Sequence changes in an antibody Fv modelled against an archaeal UPF0033 domain-containing protein

The starting design was an antibody Fv positioned across a face of an archaeal UPF0033 domain-containing protein, with its light chain mainly on helices and its heavy chain reaching neighbouring strands and loops. All structures and outcomes described here were computed, and none was checked by experiment.

Target sequence: MIEERKISRTLDLLGFFCPIPIHETRGAISSLEEGGILEVICDDPETLRDIPLLCKRMGIELLEISENSGEYVFFIRNTSDNRLKGAGEDE

Starting design: VH: EVQLVQSGGGLVQPGRSLRLSCTASGFTFSSYALSWVRQAPGKGLEWVGFIDNKKRGYTTEYAASVKGRFTISRDDSKSIAYLQMNSLKTEDTAVYYCTRLEEFRYYWGQGTLVTVSS VL: DVVMTQSPLSLPVTPGEPASISCRSSQSVINILGEDLLDWYLQKPGQSPQLLIYLASDLDSGVPDRFSGSGSGTDFTLKISRVEAEDVGVYYCMQSLSYKHMTFGPGTKVDIK

Folding the sequences together gives this model.
Amino acid sequence: MIEERKISRTLDLLGFFCPIPIHETRGAISSLEEGGILEVICDDPETLRDIPLLCKRMGIELLEISENSGEYVFFIRNTSDNRLKGAGEDE
Amino acid sequence: EVQLVQSGGGLVQPGRSLRLSCTASGFTFSSYALSWVRQAPGKGLEWVGFIDNKKRGYTTEYAASVKGRFTISRDDSKSIAYLQMNSLKTEDTAVYYCTRLEEFRYYWGQGTLVTVSS
Amino acid sequence: DVVMTQSPLSLPVTPGEPASISCRSSQSVINILGEDLLDWYLQKPGQSPQLLIYLASDLDSGVPDRFSGSGSGTDFTLKISRVEAEDVGVYYCMQSLSYKHMTFGPGTKVDIK
């Protein structure tokens, strides 16, 4: 991560496994202000697939995944993905 | 940019040993698990086994057909995964692939042919 | 262990006509998010497998829209609306509900008759 971001909330999920990281991340997104950025820190390898799927399903932006020594940091902005927004009119 | 370059294949006699290598680049190797998949000539794809990353304790799992004969290991400092194949049988003749999951897709090595024949 | 089956195992086709391949799993491949972790691969002669469809129905980048995937849970279908000569090869379904494991169907060989 080479740029500084204004992080609205950090969620430390090290040591937790499926389904806990997804449940906690979904809950944290629901409390985030519009345009806010959530930082999620995981070490469950399933999250490398599950967090991007959660973002796709919720229609929100996954800005970056940073990986270091089996720890993964996800940066999620609470702003709807325009492509998914068009498909999900009932959101 | 993600690459898995394989080496170490060849022709060996039954009962002998062979080690395959899978050299990774373009990603943080130490953060990812790797799998081995094989394909016998004219046959389908068969999962062989898996090795997890360091934070997950380098744990391994194997298909029943190879358990006790094959060992998966890795050297994170060199970005290499290994498949050690002992007590080879003619049934082990196959193209061997190393693979890595990224989001919704697997990256595959180019494949390495192993022929077990007298 | 998840068992994957496909039908037919051999599918001779005439170019320009549709093709349909069925895949079944012995267990549901739906994850905790309700997504089907079912992929379709094409292995062309002499090549490594290439991804066509992920999440049962999503086309990989660059895959022609004549390919489509459908189904959920344990029963899945790959369709080719108009088969072209370049579509020859073996089609595999694969489940990967766990990042540790991959289970392939036996393959369906599509060939020009």
């Amino acid at each position: 991560m080479i740029e500084e971001r204004k992080i609205s909330r950090t969620l430390d999920l090290l040591g937790f496994f499926c389904p806990i990281p997804i449940h906690e991340t979904r809950g944290a997104i629901s409390s985030l202000e519009e345009g806010g950025i959530l930082e999620v820190i995981c070490d469950d390898p399933e999250t490398l697939r599950d967090i991007p799927l959660l973002c796709k399903r919720m229609g929100i932006e996954l800005l970056e995944i940073s990986e270091n020594s089996g720890e993964y940091v996800f940066f999620i902005r609470n702003t709807s993905d325009n492509r998914l927004k068009g498909a999900g009119e009932d959101e | 940019e993600v690459q898995l370059v394989q080496s170490g294949g060849g022709l060996v006699q039954p009962g002998r040993s062979l080690r395959l290598s899978c050299t990774a680049s373009g990603f943080t190797f130490s953060s990812y698990a790797l799998s081995w998949v094989r394909q016998a000539p004219g046959k389908g794809l068969e999962w062989v086994g898996f090795i997890d990353n360091k934070k997950r304790g380098y744990t391994t799992e194997y298909a029943a057909s190879v358990k006790g004969r094959f060992t998966i290991s890795r050297d994170d400092s060199k970005s290499i995964a290994y498949l050690q194949m002992n007590s080879l049988k003619t049934e082990d003749t196959a193209v061997y692939y190393c693979t890595r999951l990224e989001e919704f897709r697997y990256y595959w090595g180019q494949g390495t042919l192993v022929t077990v024949s007298s | 262990d998840v068992v994957m089956t496909q039908s037919p195992l051999s599918l001779p086709v005439t170019p320009g006509e549709p093709a349909s391949i069925s895949c079944r799993s012995s267990q549901s491949v739906i994850n905790i998010l309700g997504e089907d972790l079912l992929d379709w691969y094409l292995q062309k002669p002499g090549q490594s497998p290439q991804l066509l469809i992920y999440l049962a129905s999503d086309l990989d980048s660059g895959v022609p829209d004549r390919f489509s995937g459908s189904g959920s849970g344990t029963d899945f279908t790959l369709k080719i609306s108009r088969v072209e000569a370049e579509d020859v090869g073996v089609y595999y379904c694969m489940q990967s509900l766990s990042y540790k494991h991959m289970t392939f169907g036996p393959g369906t060989k599509v060939d020009i008759k």

Heavy- and light-chain residues carry the prefixes H: and L:, and target residues carry none. Numbering is sequential along each chain. CDR-L1 lay against I22, L53 and L54, CDR-L3 hydrogen-bonded to R49, and CDR-H3 covered P52. CDR-H1 and CDR-H2 met D43 and the stretch from E67 to Y72. Each candidate was built on the best design so far, termed the current lead, initially the starting design.

Candidate 1, L to Q at position L:33 with L to W at position L:37, was predicted to reduce affinity greatly compared with the current lead. L:L33 had nestled against I22, D50, L53 and L54, and L:L37 against R49. The variant could not be placed reliably. A polar amide may have suited the largely hydrophobic patch poorly, or tryptophan may have crowded R49.

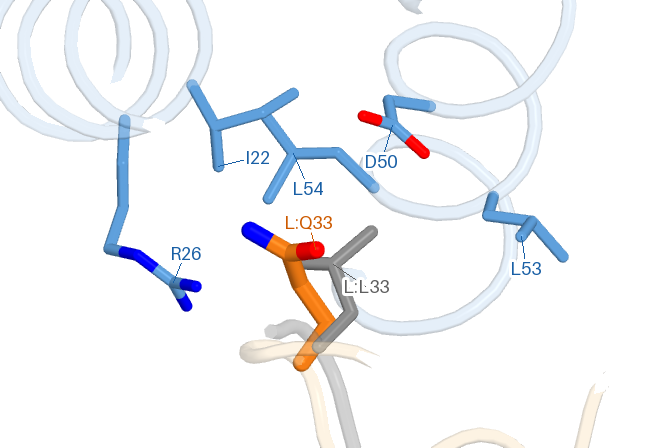
L to Q at L:33, overlaid on the earlier pose near I22, L53 and L54, with the old side chain gray, the new one orange and target residues blue. In every panel, a dashed line is a polar contact in that particular model; some don't hold up in repeat predictions, and the text doesn't count them.

Against the current lead, candidate 2, S to L at position H:30 with L to E at position L:33, was predicted to be a far poorer binder. H:S30 had only grazed S69 and G70, whereas L:L33 had been well embedded. No dependable binding mode emerged, but a carboxylate among hydrophobic residues and beside acidic D50 was a plausible cause.

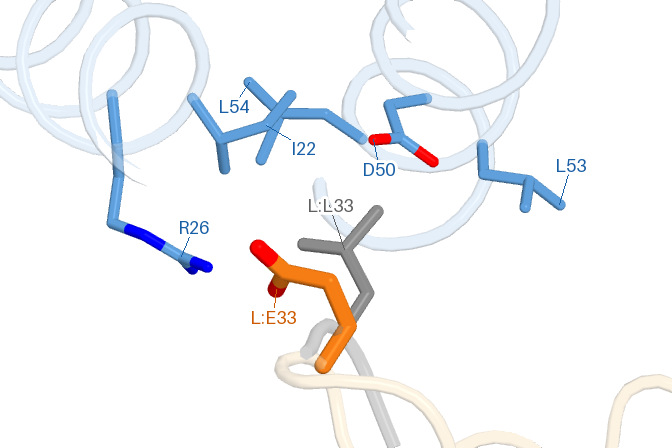
L to E at L:33, overlaid on the earlier pose near I22, D50, L53 and L54.

For candidate 3, S to H at position H:31 with S to E at position L:96, the predicted interface was far worse than that of the current lead. H:S31 had hydrogen-bonded to the backbone of S69 and G70, and L:S96 to R49 through both side chain and backbone. The variant's placement was uncertain, and either larger residue might have disturbed these close polar contacts.

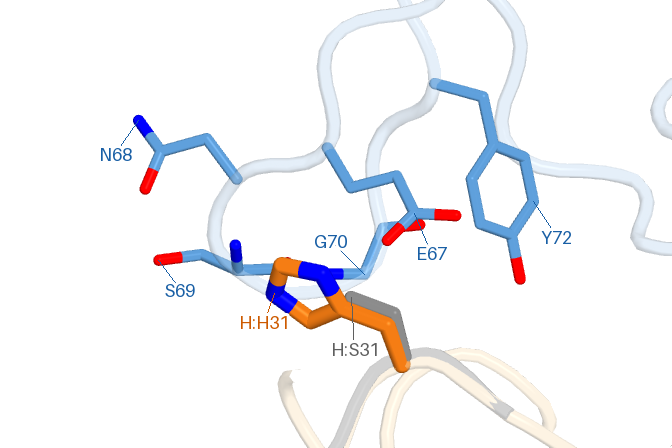
S to H at H:31, with S69, G70 and Y72.

Candidate 4, S to Y at position H:31 with G to F at position L:34, was predicted to lower affinity relative to the current lead. Aromatic rings replaced the loop-binding serine and a glycine at the edge of R57, and the orientation on the target became unclear. Lost hydrogen bonds or strain in CDR-L1 could have been responsible.

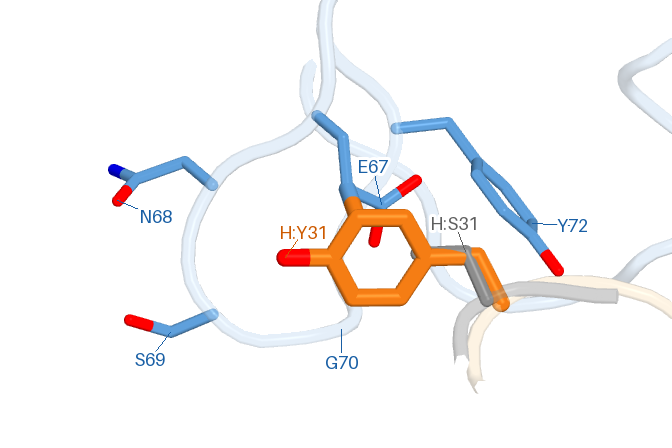
S to Y at H:31, with S69, G70 and Y72.

Against the current lead, N to F at position H:53 was predicted to leave candidate 5 a poorer binder. H:N53 had hydrogen-bonded to Y72, which a phenyl ring cannot do. Although the variant gave no trustworthy complex, this single change suggested that the site preferred a compact polar group.

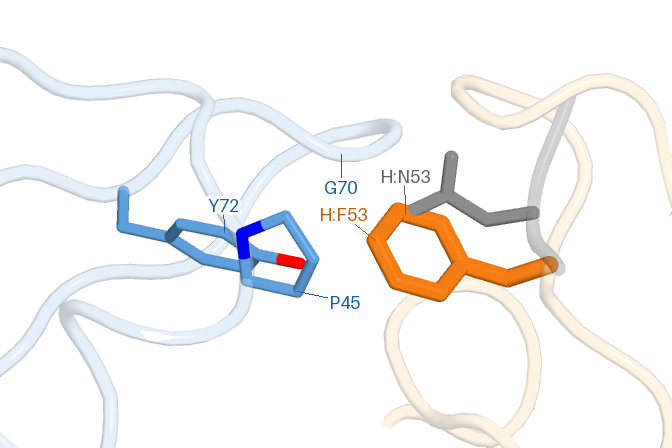
N to F at H:53, with P45, G70 and Y72.

With R to Q at position H:56, the predicted interface of candidate 6 was far better than that of the current lead. Arginine had rested on F17 and P45 without forming a salt bridge. Glutamine kept both contacts and added a hydrogen bond to the backbone of D43, while L:E35 settled against R57. The shorter, neutral side chain probably benefited from placing a satisfied amide where an unpaired charge had been. This candidate became the current lead.

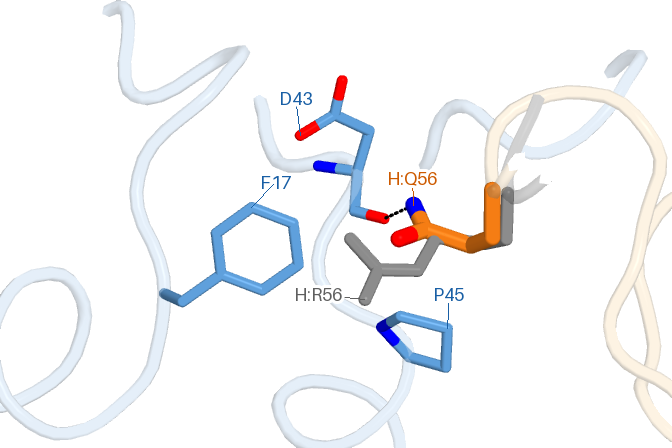
R to Q at H:56, with F17, D43 and P45.

Candidate 7, L to E at position L:33 with Y to K at position L:99, was predicted to reduce affinity sharply compared with the current lead. L:Y99 had lain against P45 and E46, so both changes traded packing residues for charges. No reliable pose was obtained. The result resembled the earlier one with glutamate at L:33, although that change was again not isolated.

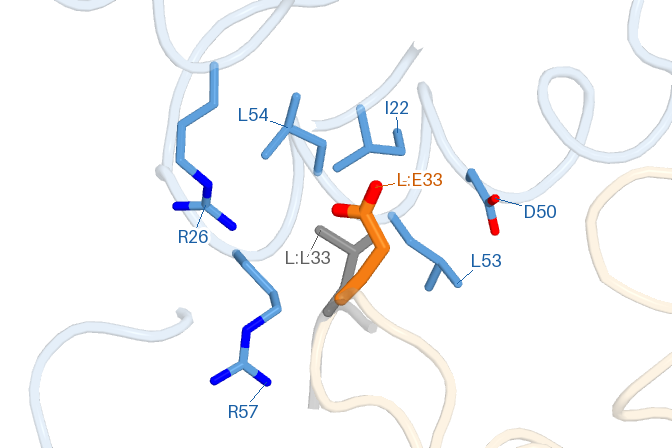
L to E at L:33, overlaid on the earlier pose near I22, L53, L54 and R57.

Against the current lead, candidate 8, E to Y at position H:103 with F to K at position H:104, was expected to be a poorer binder. Tyrosine kept the glutamate's contact with P52 and also reached L53. Lysine, however, made no lasting contact where phenylalanine had covered R49, P52 and L53, and L:E35 lost its packing against R57. Exchanging an aromatic ring for a cation on this basic, partly hydrophobic helix was the likelier cost.

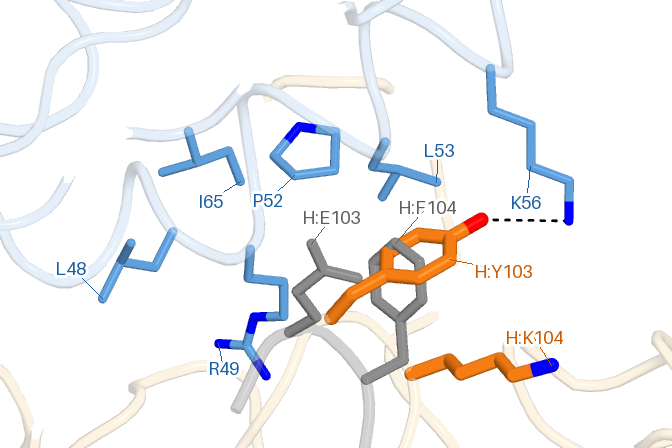
E to Y at H:103 and F to K at H:104, with R49, P52 and L53.

For candidate 9, R to I at position H:105, the modelled interface was far worse than that of the current lead. H:R105 had made no persistent contact with the target, yet the variant could not be docked with confidence. Contacts did not explain this result; the arginine may have supported the shape of CDR-H3.

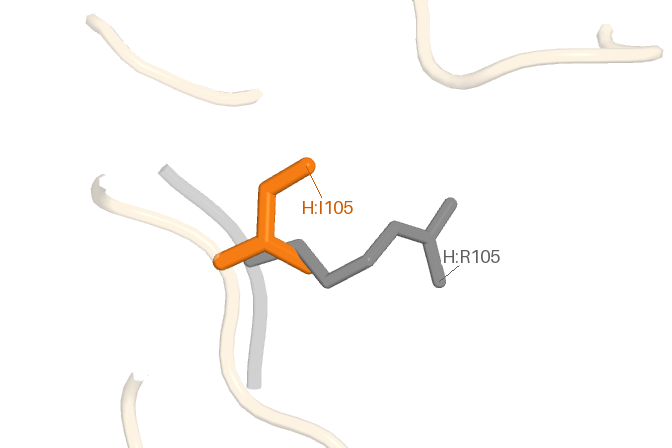
R to I at H:105, overlaid on the earlier pose, with no target residue near enough to be drawn.

Candidate 10, K to Q at position H:55 with L to T at position L:33, was predicted to roughly preserve the affinity of the current lead. Glutamine gave up salt bridges to D43 and E71 but hydrogen-bonded to D43. Threonine lost I22 while keeping D50, L53, L54 and the backbone bond to R57. L:N31 and L:G34 gained hydrogen bonds to D50 and R57, respectively, perhaps offsetting these losses and looser packing by L:E35. Neither leucine nor lysine appeared indispensable, but the changes were not retained.

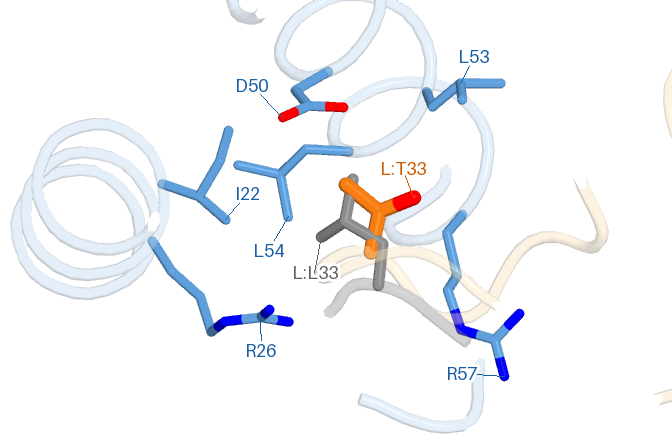
L to T at L:33, with I22, D50, L53, L54 and R57.

Against the current lead, S to T at position H:31 was predicted to make candidate 11 a poorer binder. Threonine touched E67 and Y72 and kept the backbone bond to Y72, but the bonds to S69 and G70 disappeared, as did packing of L:E35 on R57. Even an added methyl group seemed to misalign the hydroxyl, consistent with the results for histidine and tyrosine here.

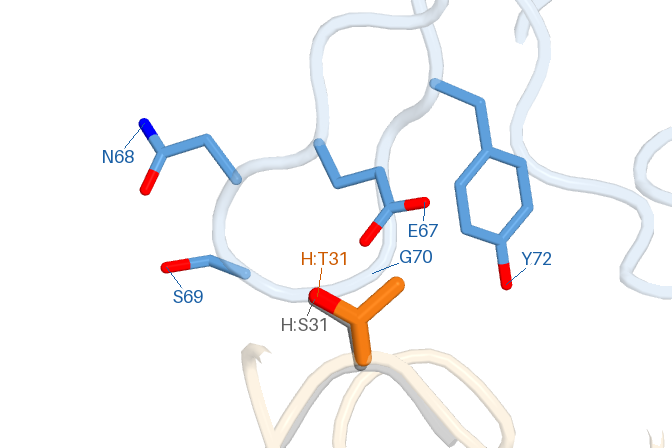
S to T at H:31, with E67, S69, G70 and Y72.

With Y to H at position H:32, the predicted interface of candidate 12 was about equal to that of the current lead. Histidine maintained the hydrogen bond and packing with E67 but no longer reached L48. Elsewhere, H:E102 came close to the like-charged E67, and contacts from H:Q56 to F17, H:F104 to R49 and the L:Y99 backbone to E46 lapsed. Holding E67 was apparently sufficient, and the lead was unchanged.

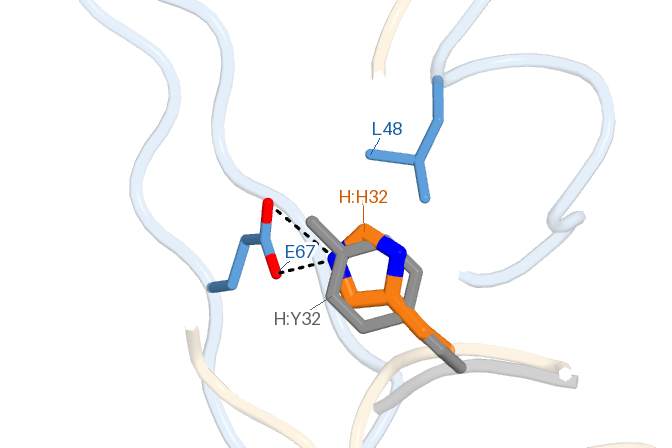
Y to H at H:32, with L48 and E67.

Candidate 13, E to F at position H:102 with N to H at position L:31, was predicted to enhance affinity compared with the current lead. Phenylalanine reached I65, whereas glutamate had had no stable partner. Histidine hydrogen-bonded to D50 and leaned on L53, both of which asparagine had merely brushed. L:L55 gained K56, while H:Q56 lost F17, L:I32 lost C18 and L:L33 lost D50. Either added hydrophobic cover or the new hydrogen bond could have driven the gain, and both changes were carried forward.

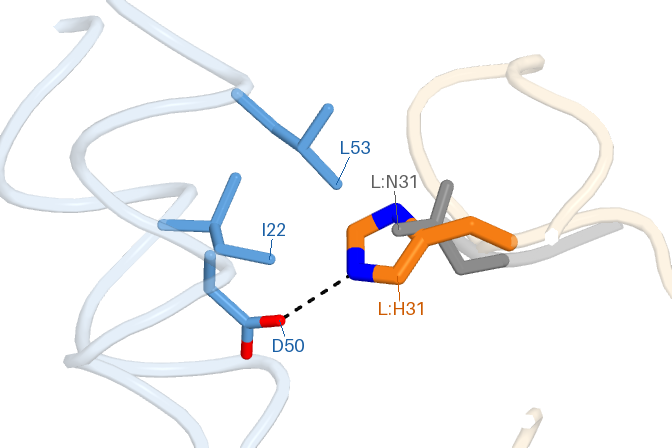
N to H at L:31, with I22, D50 and L53.

Against this current lead, candidate 14, Y to H at position H:32 with E to M at position H:103, was predicted to be a better binder. Histidine again kept E67 and released L48. Methionine retained P52 and extended to I65, placing a flexible nonpolar chain where a carboxylate had been. The earlier neutral result for histidine pointed to methionine, although histidine might also have fitted better once the acidic H:E102 was gone. This candidate became the current lead.

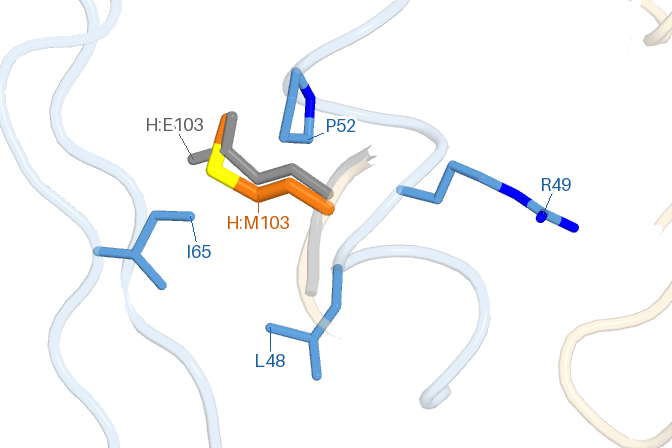
E to M at H:103, with L48, R49, P52 and I65.

For candidate 15, K to R at position H:55 with S to H at position L:96, the modelled interface was about as good as that of the current lead. Arginine reproduced the salt bridges to D43 and E71, histidine kept both kinds of hydrogen bond to R49, and H:F104 shifted from R49 to K56. L:96 thus seemed able to accept a larger polar residue, but neither change was adopted.

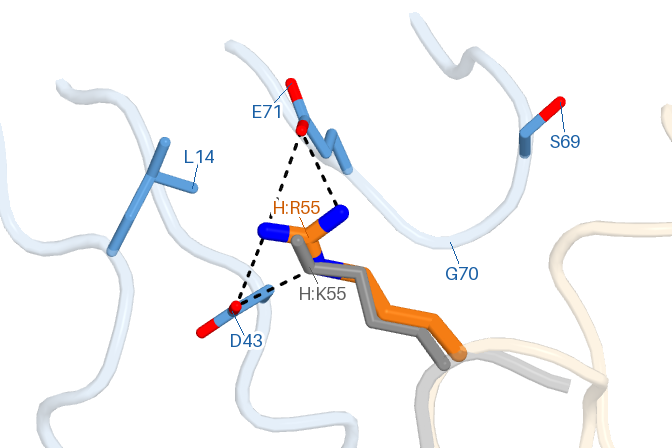
K to R at H:55, with D43, G70 and E71.

Candidate 14 was the best design overall, with a confidently modelled interface and predicted binding far better than at the start. It carried Y to H at H:32, R to Q at H:56, E to F at H:102, E to M at H:103 and N to H at L:31.

Final design: VH: EVQLVQSGGGLVQPGRSLRLSCTASGFTFSSHALSWVRQAPGKGLEWVGFIDNKKQGYTTEYAASVKGRFTISRDDSKSIAYLQMNSLKTEDTAVYYCTRLFMFRYYWGQGTLVTVSS VL: DVVMTQSPLSLPVTPGEPASISCRSSQSVIHILGEDLLDWYLQKPGQSPQLLIYLASDLDSGVPDRFSGSGSGTDFTLKISRVEAEDVGVYYCMQSLSYKHMTFGPGTKVDIK

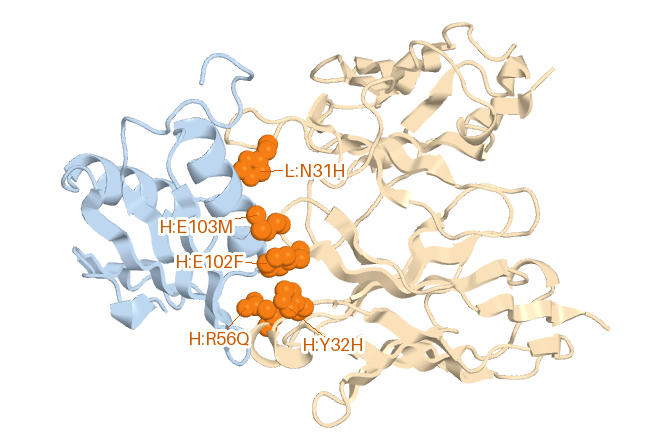
The final complex, with the target pale blue, the binder pale orange and side chains differing from the start shown as orange spheres.

Overall, the predictions favored hydrophobic side chains at H:102 to H:104 over I65, P52 and L53, and leucine at L:33 against I22, L53 and L54, with threonine tolerated in one pairing. Around this core they favored well-placed hydrogen bonds: glutamine at H:56 to the D43 backbone, serine at H:31 to the S69–G70 loop, asparagine at H:53 to Y72, histidine or tyrosine at H:32 to E67, histidine at L:31 to D50, and serine or histidine at L:96 to R49. The best design also kept salt bridges from H:K55 to D43 and E71, L:E35 to R57 and L:D58 to K56. Single changes argued against enlarging H:S31, placing phenylalanine at H:53 or replacing H:R105 with isoleucine. Paired changes argued, less directly, against glutamate or glutamine at L:33 and lysine at H:104.